Our target is a dinitrogenase iron-molybdenum cofactor biosynthesis domain-containing protein from Eubacteriales: MRMAISTGGRNFDKFVYARFGRSPYFLFCDSDDPQGTGDYQENPSLLGIDGAGIVVADFVAKEKVDVLITGRLGRNALKVIQAMNILAYTAPETMTLMEAIMAWKEGRLTQISESGARSSKMDVLNNV

Our starting design is a 63-residue minibinder: SREEELAEAKRNIRMAKFMIKALQGMYARYAAKNGRIKKVLEGLLKSARDALVKQQARKAALQ

Predicted structure:
């Protein structure tokens, strides 16, 4: 499966990044060969402008991803992700990228649902 | 303070305009091809436009 993982760095020893919309980088990879297929891309929406979550969801969707791993995901970003047929999972920021991929493969990560997503009346203006 | 509230309203106006533009771009790319994303984007566009109107009114009241 094609994966996207939010991260603060550019190697597999770096950690999952907590806030989806503010993640400095994304790791894109094939779940069957993460190290051989890994591609780190900068988040294009790290401007001084809040409300990046749904814009970042569009960025991830353009990479034709099947699975997203991140710490937290806003409700409106989740709506976009789900409408694009992407399965979102939460991992703690204490996991390395490799640990998160392995935990996902072993069924140890929790899928983000609408009830688990951050809710805000200002979600369109927030970058969670 | 009034200055802080005015600055916040101006920031929210800039953010709402940015989001409307981004959502319009997504709508142009996806809406004809995917009915689920079309519905989601229409809802988000409504929310962003409502937020813009609210913040513009707030800014006007603070000036």
């Amino acid at each position: 499966m094609r994966m996207a993982i939010s991260t603060g760095g550019r190697n597999f020893d770096k950690f999952v990044y907590a806030r989806f919309g503010r993640s400095p980088y994304f790791l894109f990879c094939d779940s069957d060969d993460p190290q051989g297929t890994g591609d780190y891309q900068e988040n294009p929406s790290l401007l001084g402008i809040d409300g990046a979550g749904i814009v970042v969801a569009d960025f991830v969707a353009k990479e034709k991803v099947d699975v997203l791993i991140t710490g937290r995901l806003g409700r409106n970003a989740l709506k976009v992700i789900q409408a694009m047929n992407i399965l979102a999972y939460t991992a703690p920021e204490t996991m390395t990228l490799m640990e998160a991929i392995m935990a996902w493969k072993e069924g140890r990560l929790t899928q983000i649902s609408e009830s688990g997503a951050r809710s805000s009346k200002m979600d369109v203006l927030n970058n969670v | 303070s009034r200055e802080e509230e005015l600055a916040e309203a101006k920031r929210n106006i800039r953010m709402a305009k940015f989001m409307i533009k981004a959502l319009q771009g997504m709508y142009a790319r996806y809406a004809a091809k995917n009915g689920r994303i079309k519905k989601v984007l229409e809802g988000l566009l409504k929310s962003a436009r409502d937020a813009l109107v609210k913040q513009q009114a707030r800014k006007a009241a603070l000036q």

On the target, one helix presents I54, V55, D58 and K62, and another presents N76, K79, V80, Q82, A83 and M84. A loop around I49 and a helical stretch from K121 to L125 complete the site. The binder lays two helices across it, joined by a loop. Every structure and binding outcome here comes from computation rather than experiment. Mutations are always in the binder, and we compare each mutant with the working design, the best one so far.

We begin with L23V, in the first helix, where leucine rests against target I54. The predicted effect is neutral, so leucine stays. The shorter valine only grazes I54, which suggests that close packing here matters little.

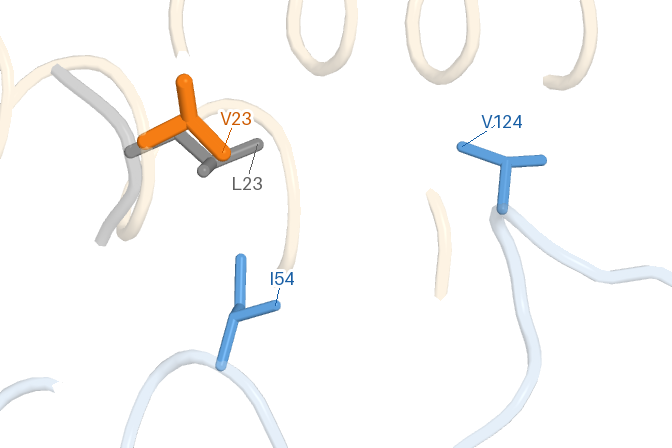
L23V is shown near target I54 and V124, with the old side chain gray, the new one orange and target residues blue. Only one of the repeated predictions is pictured each time, with dashes for its possible hydrogen bonds; the text follows the consensus of the predictions, so the two can differ.

Next comes F18K+I37M. F18 lies against target I49 and V55, while I37, in the second helix, meets target V80, A83 and M84. The predicted effect is positive, and this becomes the working design. Lysine keeps only the I49 contact, and methionine keeps all three partners. Its flexible chain may fit that nonpolar patch better, but we cannot separate the two mutations.

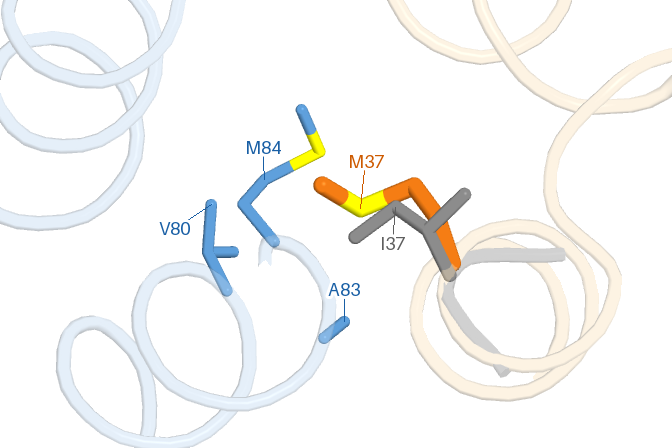
I37M is shown with target V80, A83 and M84.

In K21P+S47D+V53A, only the serine has a steady partner beforehand, target V124. The predicted effect is neutral, and we keep none of them. Aspartate brushes target K121 and V124, while the other two positions stay out of contact. Proline usually strains a helix, yet no net cost appears.

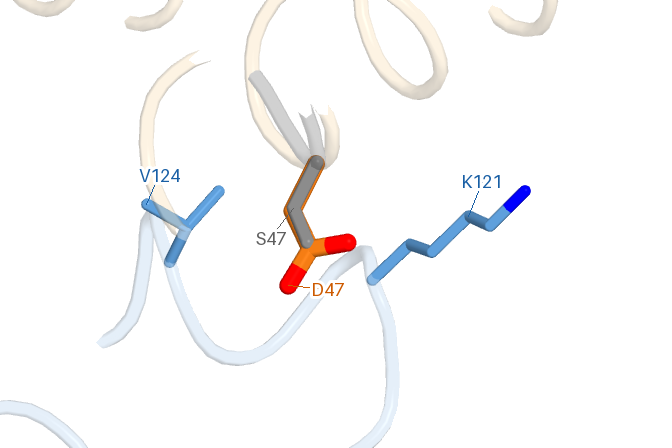
S47D is shown with target K121 and V124.

Now consider N34S+R36K+A48L. Binder N34 and R36 hydrogen-bond to the target backbone at A83 and Q82, respectively, and A48 grazes target V124. Here the predicted effect is strongly negative. Lysine preserves the Q82 bond and leucine packs against V124, but serine loses the A83 bond, a plausible cause that this mutant does not isolate.

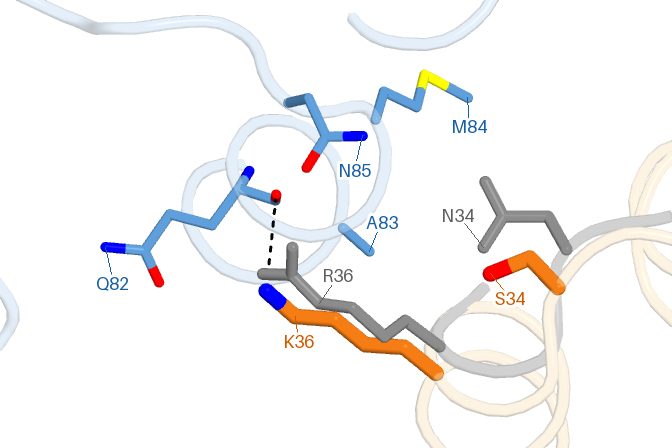
R36K and N34S are shown with target Q82 through N85.

A16G+L23I changes two residues that now only skim the target, at L125 and I54, respectively. The pair is neutral in its predicted effect. Isoleucine packs against I54 as binder M26 lets go of it, so one contact may simply replace another.

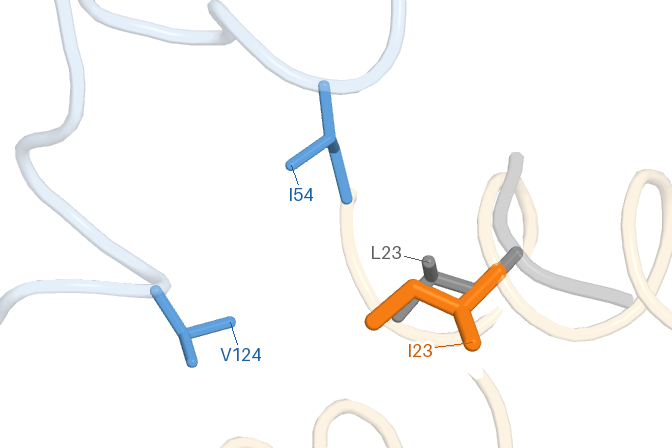
L23I is shown with target I54 and V124.

What about A16W, which puts a large ring where alanine grazes target L125? Again, the predicted effect is neutral. Tryptophan reaches target M122, but binder K18 and A51 lose target I49 and L125, perhaps cancelling the gain.

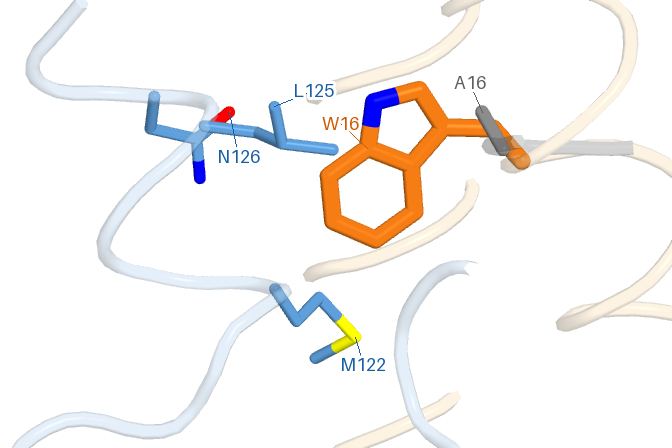
A16W is shown with target M122, L125 and N126.

S47R replaces the serine resting on target V124. Its predicted effect is negative. Arginine hydrogen-bonds to target N76 but brings its positive charge near target K79, and binder L44 loses target I54. Repulsion and lost packing probably outweigh the new bond.

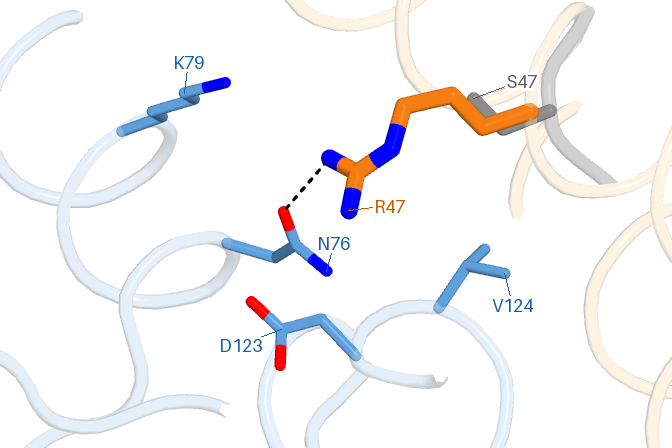
S47R is shown with target N76, K79, D123 and V124.

R36H+S47N+A51L alters the arginine bonded to target Q82, the serine on target V124 and the alanine on target L125. Together they have a negative predicted effect. Leucine spreads across target M122, V124 and L125, but histidine loses the backbone bond and asparagine finds no steady partner. Those losses may outweigh the added packing.

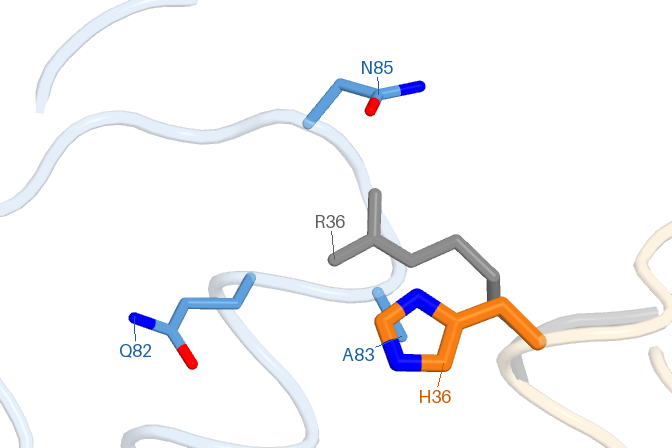
R36H is shown with target Q82, A83 and N85.

A51V changes just that alanine on target L125. The predicted effect is positive, and valine joins the working design. It packs against target M122, while binder M15 gains target L125 and binder A48 gains target V124. A little more nonpolar bulk seems to seat this stretch of the target better.

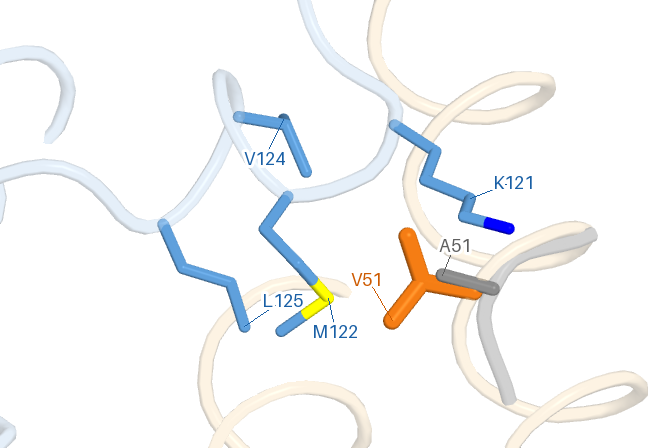
A51V is shown with target K121, M122, V124 and L125.

With Y30R, we replace a tyrosine that hydrogen-bonds to target D58 and leans on target M84. The predicted effect is neutral, so tyrosine stays. Arginine keeps M84 and engages D58 through both a salt bridge and a backbone hydrogen bond. Binder M15 and M19 lose some packing, which may offset that gain.

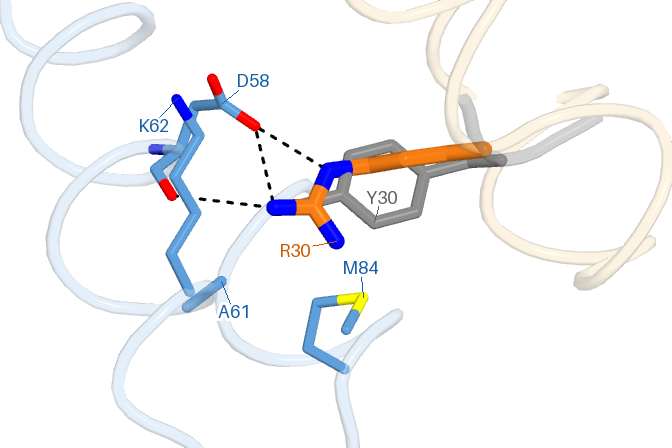
Y30R is shown with target D58, A61, K62 and M84.

In N12S+R36Q, the asparagine starts against target M122, and the arginine against target Q82 and A83. We get a negative predicted effect. Serine scarcely reaches the target, and glutamine keeps A83 but loses the Q82 backbone bond. As with histidine, that bond is a suspect, though position 36 does not change alone.

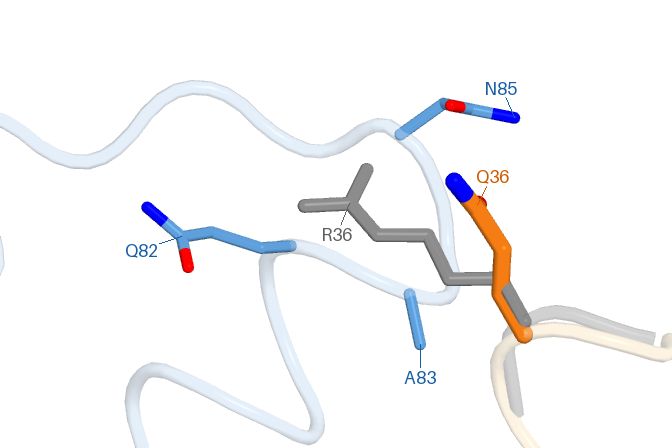
R36Q is shown with target Q82, A83 and N85.

Take A16K+A22I+M26Y. The alanines lightly touch target L125 and V55, and the methionine lies against target D58 and V80. The predicted effect is strongly negative. Lysine forms a salt bridge with target D50 and isoleucine packs against V55, but tyrosine trades V80 for target I54 and the binder shifts. The combined bulk may be more than the original pose can accommodate.

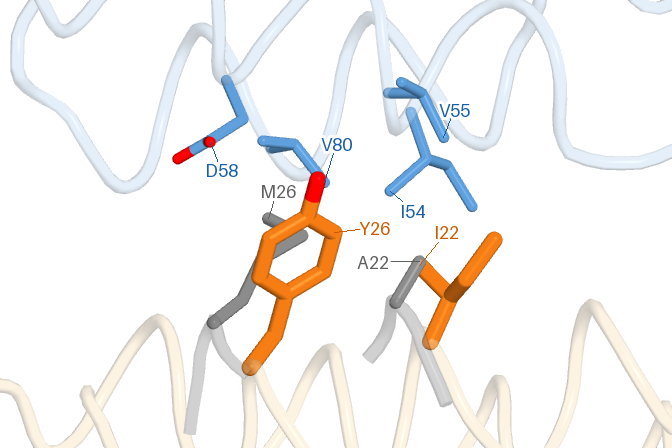
M26Y and A22I are shown with target I54, V55, D58 and V80.

M26T changes only that methionine spanning target D58 and V80. This, too, has a strongly negative predicted effect. The binder cannot be placed reliably, so we have no new contacts to read. Short, branched threonine probably cannot bridge the two target helices as methionine does.

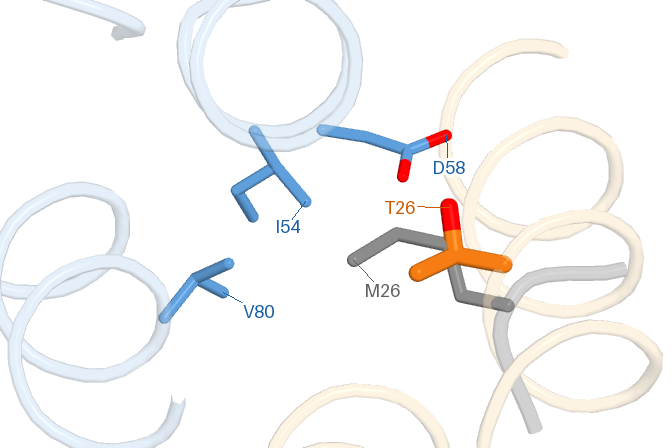
M26T is shown with target I54, D58 and V80.

Now to M15K+S47D+Q55E. M15 meets target I49 and L125, S47 meets target V124, and Q55 grazes target M122. The predicted effect is positive, and all three enter the working design. Lysine keeps L125, aspartate packs against target K121, and glutamate has no steady partner. Binder D50 also gains a salt bridge to K121, although binder K46 now sits near that same positive charge. Acidic residues around K121 may explain the gain, but S47D also appears in an earlier neutral mutant, so we cannot credit it alone.

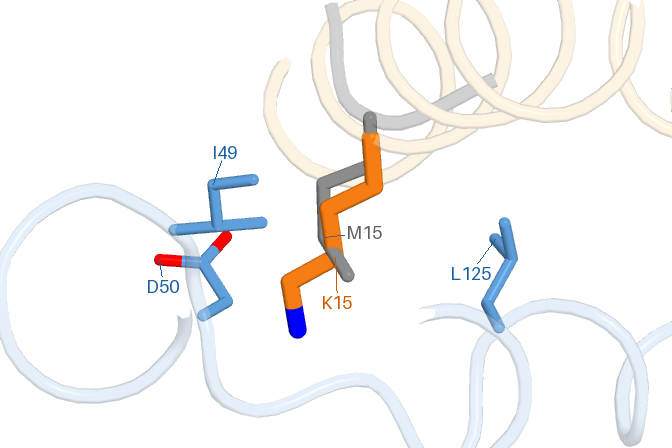
M15K is shown with target I49, D50 and L125.

A22L+V51A enlarges an alanine that skims target V55 and shrinks the valine against target K121 and M122. The predicted effect comes out negative. Leucine gains V55 as binder M19 loses it, and alanine hardly reaches K121 or M122. That fits the earlier preference for valine, though leucine may share the blame.

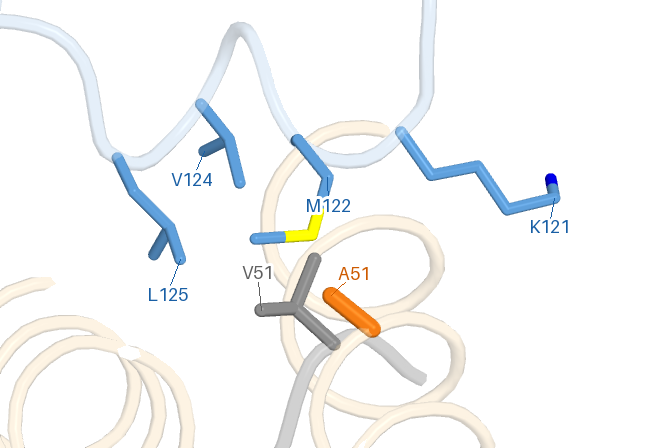
V51A is shown with target K121, M122, V124 and L125.

N34M+M37I replaces the loop asparagine bonded to target A83 and the methionine on target V80, A83 and M84. For this pair, the predicted effect is negative. Isoleucine keeps the same partners, while the new M34 exchanges the backbone bond for packing against target M84. Either the missing bond or a poorer fit at position 37 could be responsible.

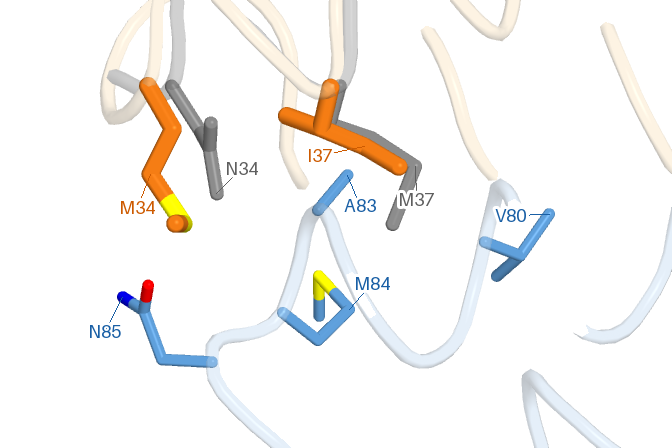
M37I and N34M are shown with target V80, A83, M84 and N85.

A16Y returns us to the alanine grazing target L125. Its predicted effect is strongly negative. Tyrosine packs against L125, but binder N12 loses target M122 and binder A48 loses target V124. Size alone cannot explain this, since tryptophan is tolerated in an earlier working design. Perhaps the mutations adopted since then leave less room.

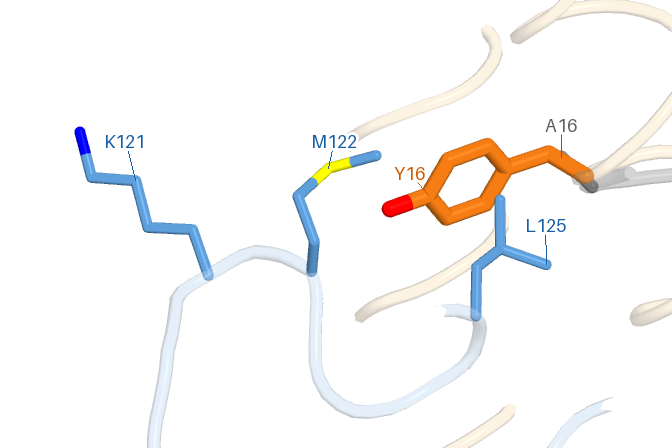
A16Y is shown with target K121, M122 and L125.

A16V+D47A+D50E changes that same alanine and both binder aspartates touching target K121. The predicted effect is negative, and by a wide margin. Valine packs against target L125, binder N12 again loses target M122, and neither A47 nor E50 holds a steady contact. Glutamate keeps the charge yet loses the salt bridge, so geometry may matter, although the three mutations remain entangled.

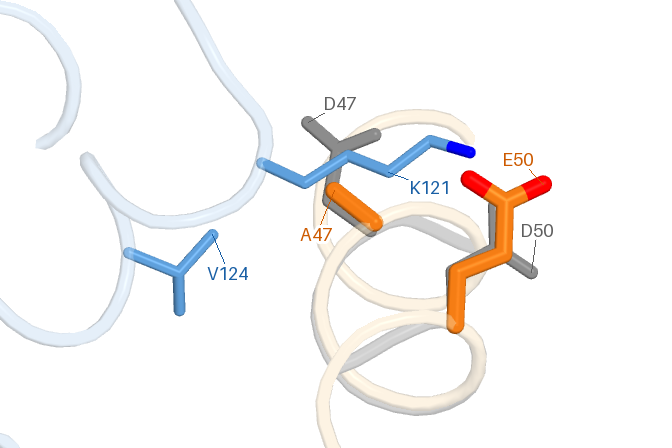
D50E and D47A are shown with target K121 and V124.

The best design overall therefore carries M15K+F18K+I37M+S47D+A51V+Q55E. Against the start, the predicted effect is strongly positive, and the interface is modelled with confidence. Here is its sequence: SREEELAEAKRNIRKAKKMIKALQGMYARYAAKNGRMKKVLEGLLKDARDVLVKEQARKAALQ

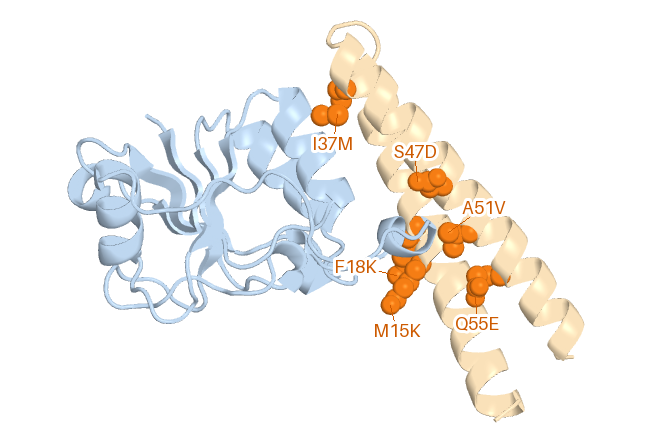
The whole final complex is shown with the target pale blue, the binder pale orange and side chains that differ from the start as orange spheres.

So what does this target want? The predictions favor a nonpolar center, with binder M19 and L44 on target I54 and V124, binder M26 spanning target D58 and V80, and binder M37 on target V80, A83 and M84. Around it, they favor keeping polar anchors: binder R29 and Y30 at target D58, and binder N34 and R36 bonded to the target backbone at A83 and Q82. Toward target K121 and M122, they favor a modest nonpolar side chain, valine, at binder position 51 and, less certainly, aspartates at 47 and 50.

On the binder, the predictions argue against threonine at 26, arginine at 47 and tyrosine at 16, and against combinations that give up the backbone bonds at 34 or 36. Extra bulk at 16 or 22 brings no predicted gain in any mutant here, so alanine remains the favored choice at both.